# Nanobody design review: a NirD/YgiW/YdeI family protein

The target is a NirD/YgiW/YdeI family stress tolerance protein from Mesorhizobium sp. YM1C-6-2.

Target sequence: MHSSLGSVQSNVTIVEQARTARVGSRVSLTGSLKKEVRRAQYLFRDATGDIRVRIERKFWRGPEVTSTTVLQLRGKVETDVRGRFVDVYYFRILD

Starting nanobody, numbered sequentially along its chain: QVQLQESGGGLVMTGGSLRLSCAVSGRTSSLAALAWFRQAPGKEREFVSGMILIFGGTYSADSVKDRFTISRDKTKNTVYLQMNSLKPEDTAVYYCAALEGVNLREREDPKNYNYWGQGTQVTVSS

All structures here are predicted, and every outcome is computed from them rather than measured.

## CDR1, CDR2 and the target's hydrophobic face

Round 1 mutates the binder's Ser30 to Arg, Ile54 to Leu and Phe55 to Val. Ser30 grazes target Ile93, while Ile54 rests on target Leu71, Phe91 and Ile93. Phe55 contacts target Leu33, Tyr42, Ile55 and Phe91, with a backbone hydrogen bond to Arg61.

The variant ranks worse than the starting baseline. Arg30 gains a salt bridge to target Asp95 and Leu54 shifts toward target Leu33 and Thr69, but Val55 retains only target Tyr42 and Ile55. CDR2 also loses contacts with target Phe59. Removing the aromatic ring is a likely cause, though it is not tested alone.

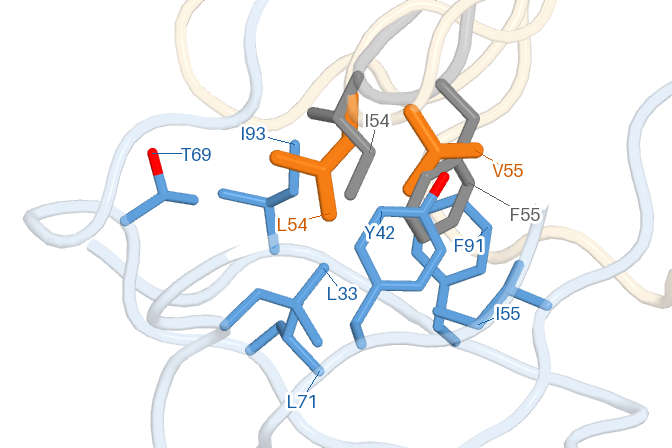
Phe55 to Val and Ile54 to Leu near target Leu33, Tyr42, Leu71 and Phe91, with old side chains gray, new ones orange and target residues blue. Only one of the repeated predictions is pictured each time, with dashes for its possible hydrogen bonds; only those that persist from model to model count as bonds in the text.

Round 2 changes Ser29 to Ala, Ser30 to Val and Ile54 to Glu. Both serines brush the target's C-terminal end, and Ile54 sits against target Leu71, Phe91 and Ile93. The result ranks far worse. No reliable pose emerges, plausibly because a carboxylate is costly to bury among those hydrophobic residues.

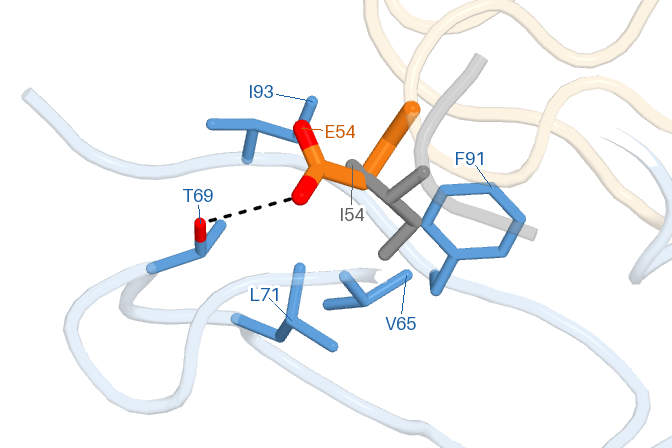
Ile54 to Glu beside target Val65, Leu71, Phe91 and Ile93.

## CDR3 and the target's C-terminal strand

Round 3 mutates Gly101 to Leu, where the glycine lightly touches target Tyr90, Phe91 and Arg92. This is expected to reduce affinity. Leu101 lies against target Tyr90 and Arg92, and other binder residues gain contacts too, so the contacts do not explain the decline. The loop may need glycine's backbone freedom.

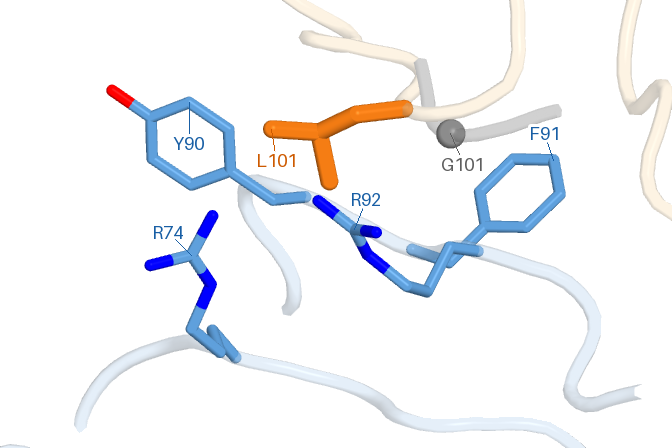
Gly101 to Leu with target Arg74, Tyr90, Phe91 and Arg92.

Round 4 changes Leu99 to Val, at a CDR3 position without lasting target contact. It ranks better and becomes the baseline. Val99 makes no steady contact either, so the benefit is probably indirect, perhaps through the loop's shape.

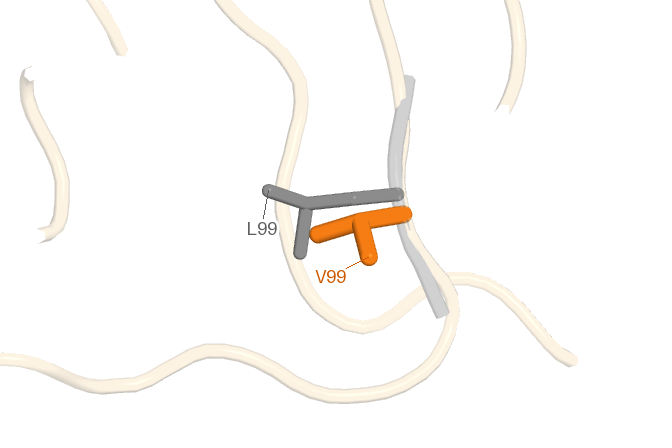
Leu99 to Val, with no target residue near enough to draw.

Round 5 combines Ile52 to Val, Gly101 to Leu and Val102 to Leu. Ile52 contacts target Phe59 and Phe91, Gly101 skims the strand, and Val102 meets target Phe91 through packing and a backbone hydrogen bond. The combination ranks worse. Val52 and Leu102 keep those contacts and Leu101 spreads across the strand, but binder Glu100 loses its salt bridge to target Arg92 and backbone bond to target Ile93. Given round 3, Leu101 is the leading suspect.

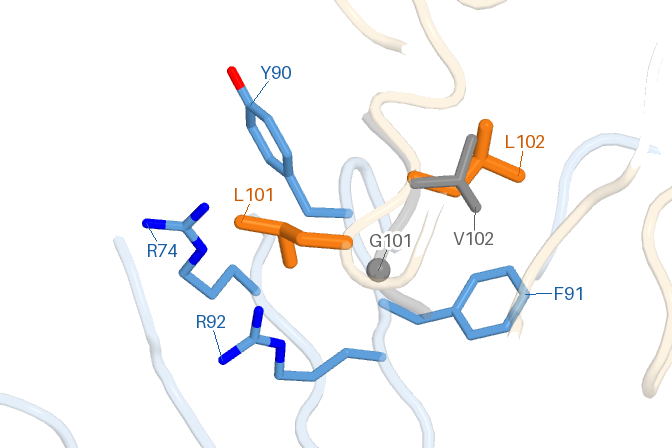
Gly101 to Leu and Val102 to Leu near target Arg74, Tyr90, Phe91 and Arg92.

## Around target Phe59

Round 6 mutates Ile52 to Leu, at the CDR2 position touching target Phe59 and Phe91. Reduced affinity is expected. Leu52 still reaches both rings, but binder Ile54 loses target Val65 and the Glu100 salt bridge disappears. A side chain branched at its beta carbon may fit better here.

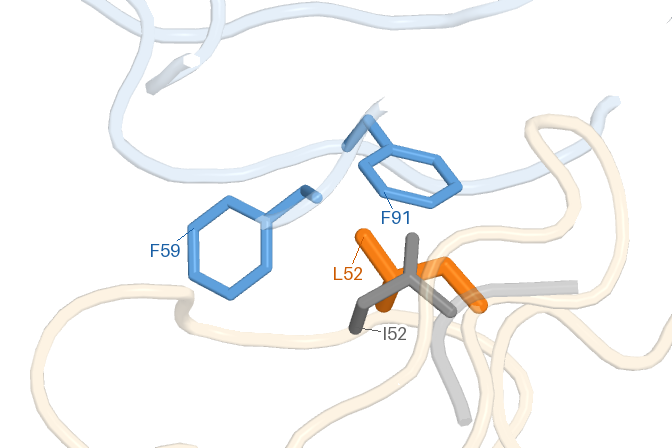
Ile52 to Leu beside target Phe59 and Phe91.

Round 7 changes Gly57 to Ile. The glycine forms a backbone hydrogen bond with target Phe59. The mutant ranks far worse. Ile57 contacts target Phe59, Trp60 and Arg61, but that bond is gone, as are those from Phe55 to target Arg61 and Glu100 to target Ile93. The added bulk probably holds the backbones apart.

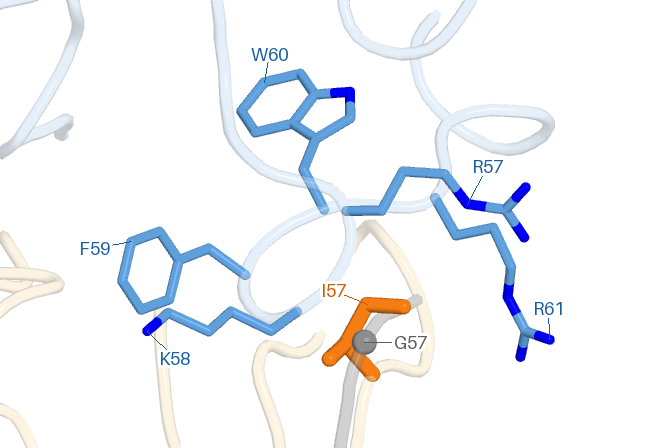
Gly57 to Ile alongside target Arg57 through Arg61.

Round 8 mutates Leu104 to Glu in CDR3. The leucine leans on target Phe59 and Tyr89 and bonds to the latter's backbone. This is expected to reduce affinity sharply. Glu104 keeps those contacts but sits near target Glu56, so charge repulsion and the loss of a nonpolar side chain are likely reasons.

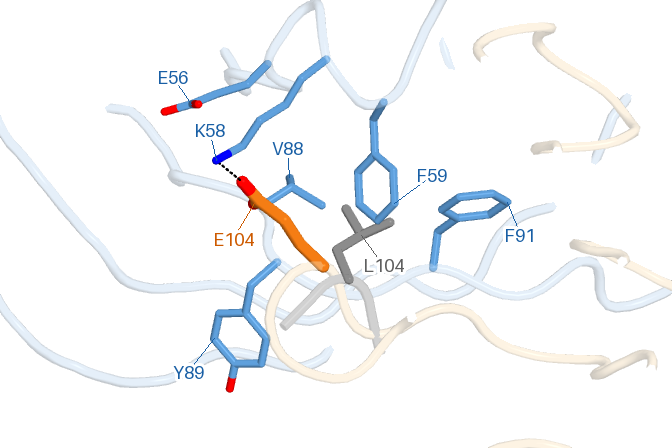
Leu104 to Glu near target Glu56, Phe59 and Tyr89.

## The stretch from target Tyr89 to Asp95

Round 9 brings together Ser30 to Ile, Gly101 to Val and Arg105 to Phe. Ser30 and Gly101 make only glancing contacts, while Arg105 lies against target Tyr89. The design ranks far worse. Ile30 merely brushes target Asp95, Phe105 scarcely reaches target Tyr89, and Val101 meets target Tyr90 and Arg92. Glu100 loses its backbone bond. Replacing Gly101 may again contribute, but the effects cannot be separated.

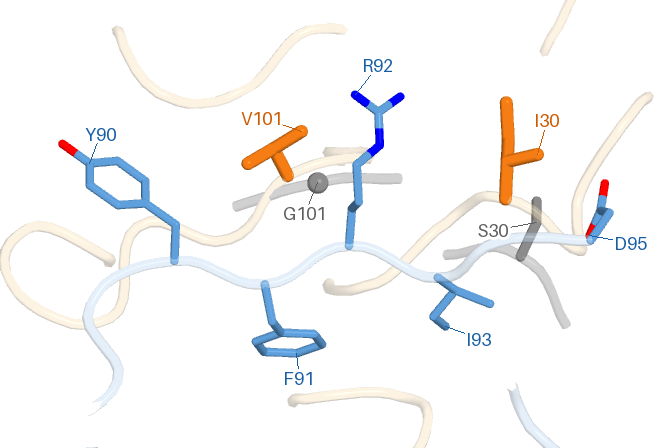
Gly101 to Val and Ser30 to Ile with target Tyr90, Arg92, Ile93 and Asp95.

Round 10 changes Thr58 to Val, Gly101 to Leu and Leu104 to Phe. Thr58 grazes target Lys58, Gly101 skims the strand, and Leu104 contacts target Phe59 and Tyr89. A large drop in affinity is predicted. Val58 brushes target Arg61, while Leu101 and Phe104 broaden the packing along the strand. Glu100, however, loses both its salt bridge and its backbone bond, suggesting that extra bulk disturbs CDR3's alignment.

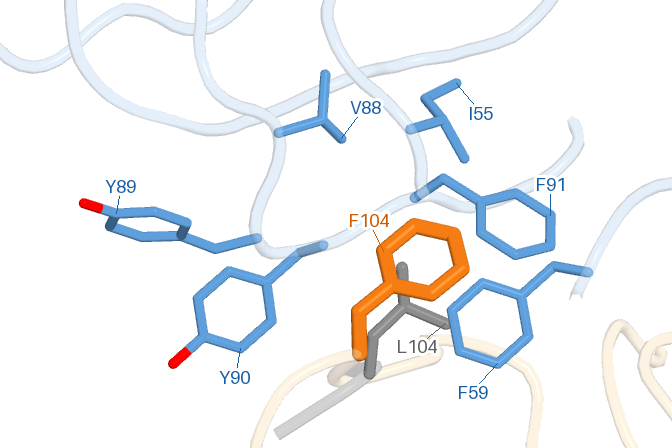
Leu104 to Phe among target Ile55, Phe59 and Val88 through Phe91.

Round 11 mutates Ala32 to Asn, where CDR1 rests on target Phe91. It ranks far worse than the baseline. Asn32 also reaches target Ile93, whose backbone bond to binder Glu100 is lost. A larger, polar group probably crowds this nonpolar spot.

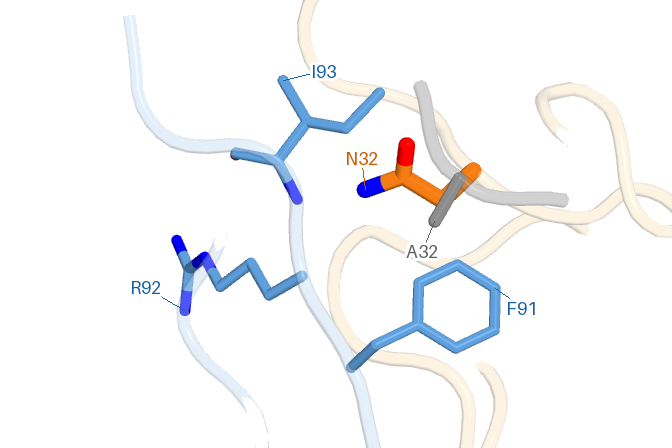
Ala32 to Asn beside target Phe91, Arg92 and Ile93.

Round 12 changes Val102 to Glu. The valine lies against target Phe91 and bonds to its backbone. The mutation is expected to reduce affinity greatly. The complex can no longer be modelled with confidence, probably because a charge is poorly tolerated against that ring.

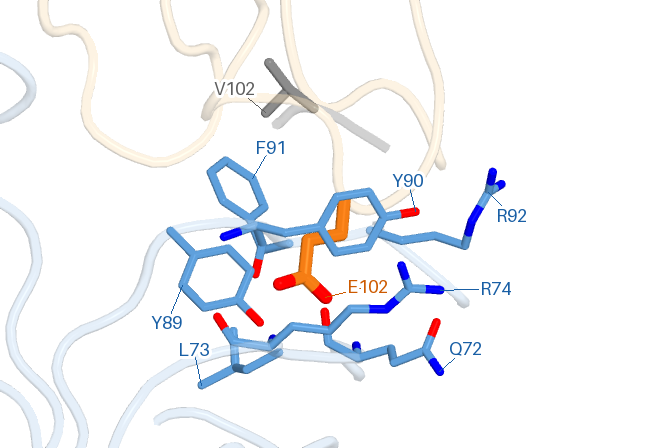
Val102 to Glu, overlaid on the baseline pose, near target Arg74 and Tyr89 through Arg92.

Round 13 changes Val102 to Ile, at the same contact with target Phe91. This is expected to enhance affinity, and it joins Val99 in the baseline. Ile102 preserves both the packing and the backbone bond. Its extra carbon may fill the space more fully while keeping the beta branching that suits strand pairing.

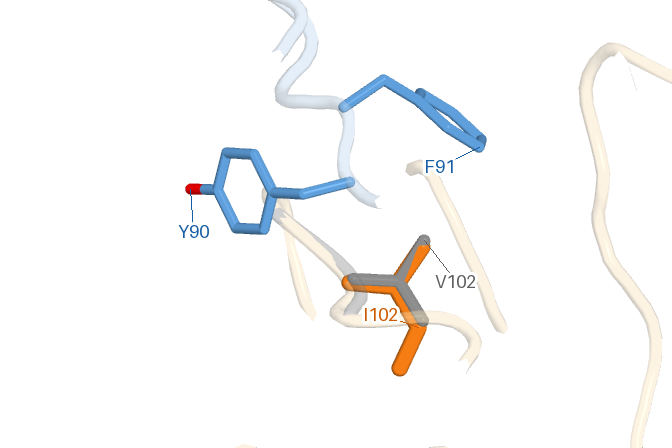
Val102 to Ile beside target Tyr90 and Phe91.

## CDR2 and the edges of the interface

Round 14 combines Leu34 to Val, Ile54 to Leu and Asn103 to Asp. Leu34 has no persistent target contact, Ile54 touches target Val65, Leu71, Phe91 and Ile93, and Asn103 brushes target Tyr89 and Tyr90. The variant ranks better, and all three mutations enter the baseline. Leu54 gives up target Ile93 and little else changes, so the contacts neither explain the gain nor single out a mutation.

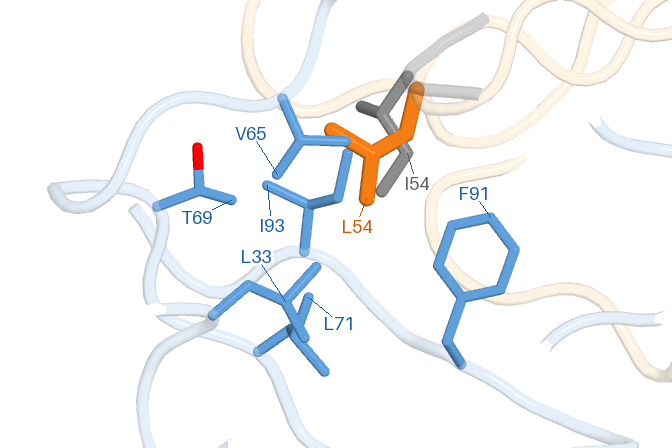
Ile54 to Leu among target Val65, Leu71, Phe91 and Ile93.

Round 15 tests Ile52 to Val alone, against target Phe59 and Phe91. The ranking is essentially unchanged, and the baseline keeps Ile52. Val52 holds both contacts, and binder Tyr59 gains one with target Phe59. Together with round 6, this suggests that branching matters more here than size.

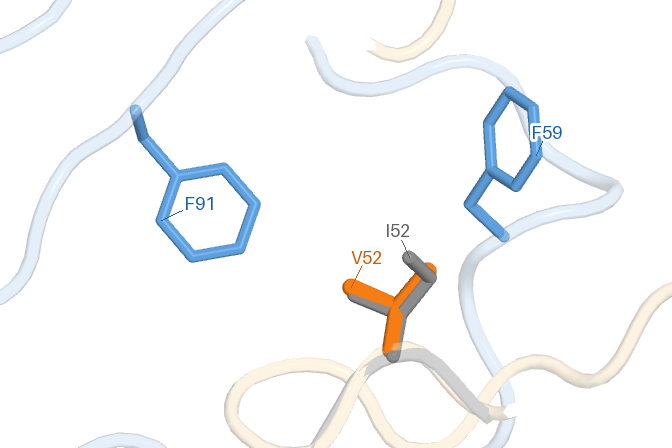
Ile52 to Val beside target Phe59 and Phe91.

Round 16 mutates Leu53 to Phe, at a position with no stable target contact. It ranks about level with the baseline and is not retained. Binder Tyr59 again picks up target Phe59, but Phe53 itself finds no steady partner, which probably explains the indifference.

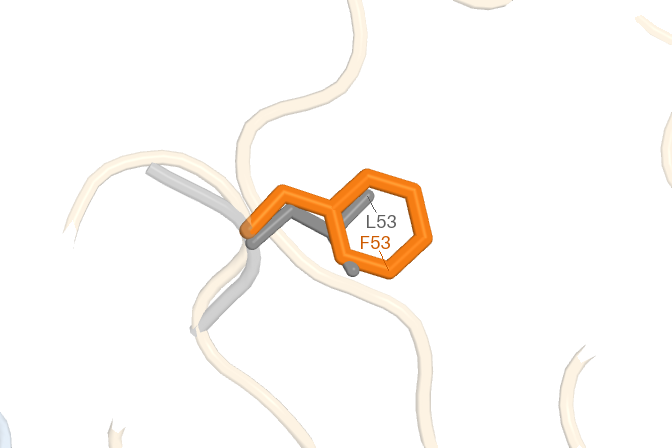
Leu53 to Phe, with no target residue close enough to show.

Round 17 changes Asp103 to Lys, where the aspartate lightly touches target Tyr89 and Tyr90. The mutant ranks worse. Lys103 settles against target Tyr90, while Phe55 loses target Trp60 and Arg105 loses target Tyr89. A long, positive side chain may unsettle a loop that already carries Arg105 and Arg107.

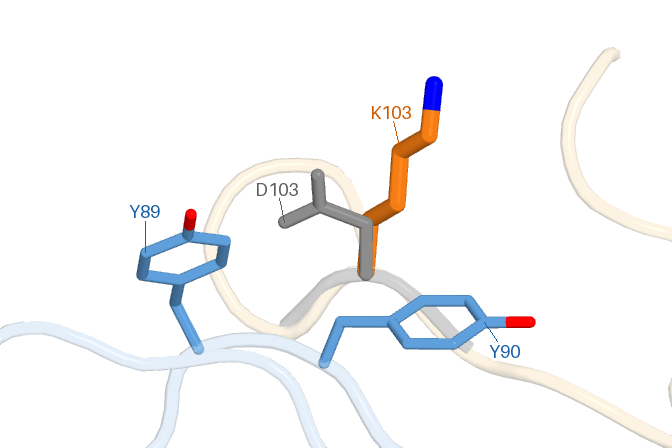
Asp103 to Lys near target Tyr89 and Tyr90.

Round 18 mutates Gly56 to Leu, Gly57 to Gln and Glu100 to Asp. Gly56 grazes target Phe59 and Arg61, while Gly57 and Glu100 bond to the backbones of target Phe59 and Ile93, respectively. The set is expected to reduce affinity markedly. Asp100 keeps its bond and adds a salt bridge to target Arg92. Leu56 and Gln57 make only faint contacts, however, and CDR2 loses its backbone bonds to target Phe59 and Arg61. The glycine replacements are the likelier cause.

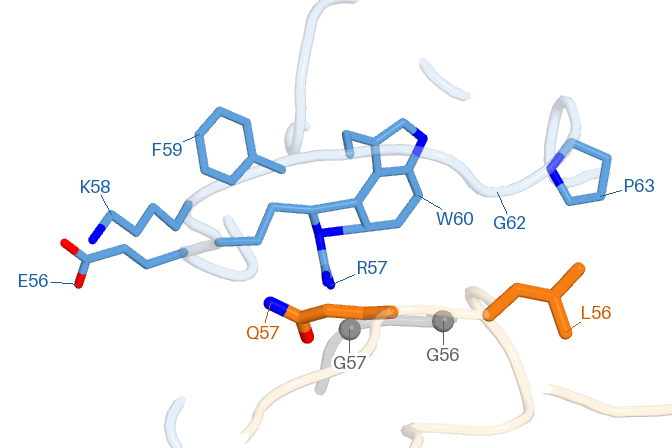
Gly57 to Gln and Gly56 to Leu near target Glu56, Lys58, Phe59 and Pro63.

## The whole interface

The best design is the baseline from round 14, which ranks far better than the start and has a confidently predicted interface. It carries Leu34 to Val, Ile54 to Leu, Leu99 to Val, Val102 to Ile and Asn103 to Asp.

Final sequence: QVQLQESGGGLVMTGGSLRLSCAVSGRTSSLAAVAWFRQAPGKEREFVSGMILLFGGTYSADSVKDRFTISRDKTKNTVYLQMNSLKPEDTAVYYCAAVEGIDLREREDPKNYNYWGQGTQVTVSS

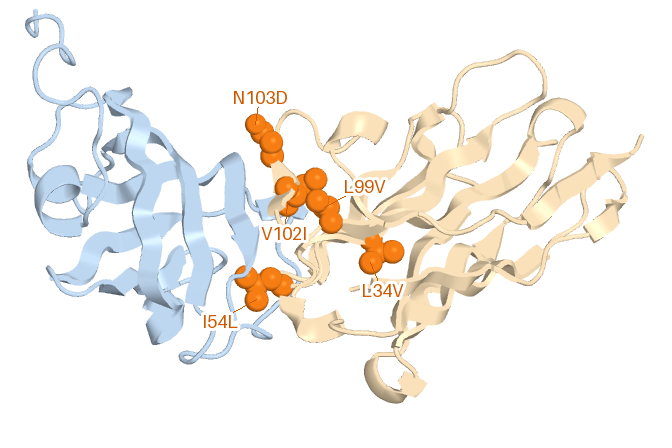
The final complex, with the target pale blue, the binder pale orange and side chains that differ from the start as orange spheres.

The predictions favor a binder that surrounds target Phe91 and Phe59 with closely fitted nonpolar side chains: a small Ala32, Ile or Val at 52, Leu or Ile at 54, an aromatic Phe55, Ile102 and Leu104. Val99 appears to help indirectly, whereas Val34, Leu54 and Asp103 are supported only as a group.

They also favor intact backbone pairing. In CDR2, Phe55 and Gly57 bond to target Arg61 and Phe59. In CDR3, Glu100, Ile102 and Leu104 bond to target Ile93, Phe91 and Tyr89. Every variant that replaces binder Gly57 or Gly101 ranks lower.

The predictions argue against Glu at binder positions 102, 104 and probably 54, and against Asn32, Leu52 and Lys103. Extra packing or a new salt bridge does not rescue any variant here that gives up a backbone hydrogen bond.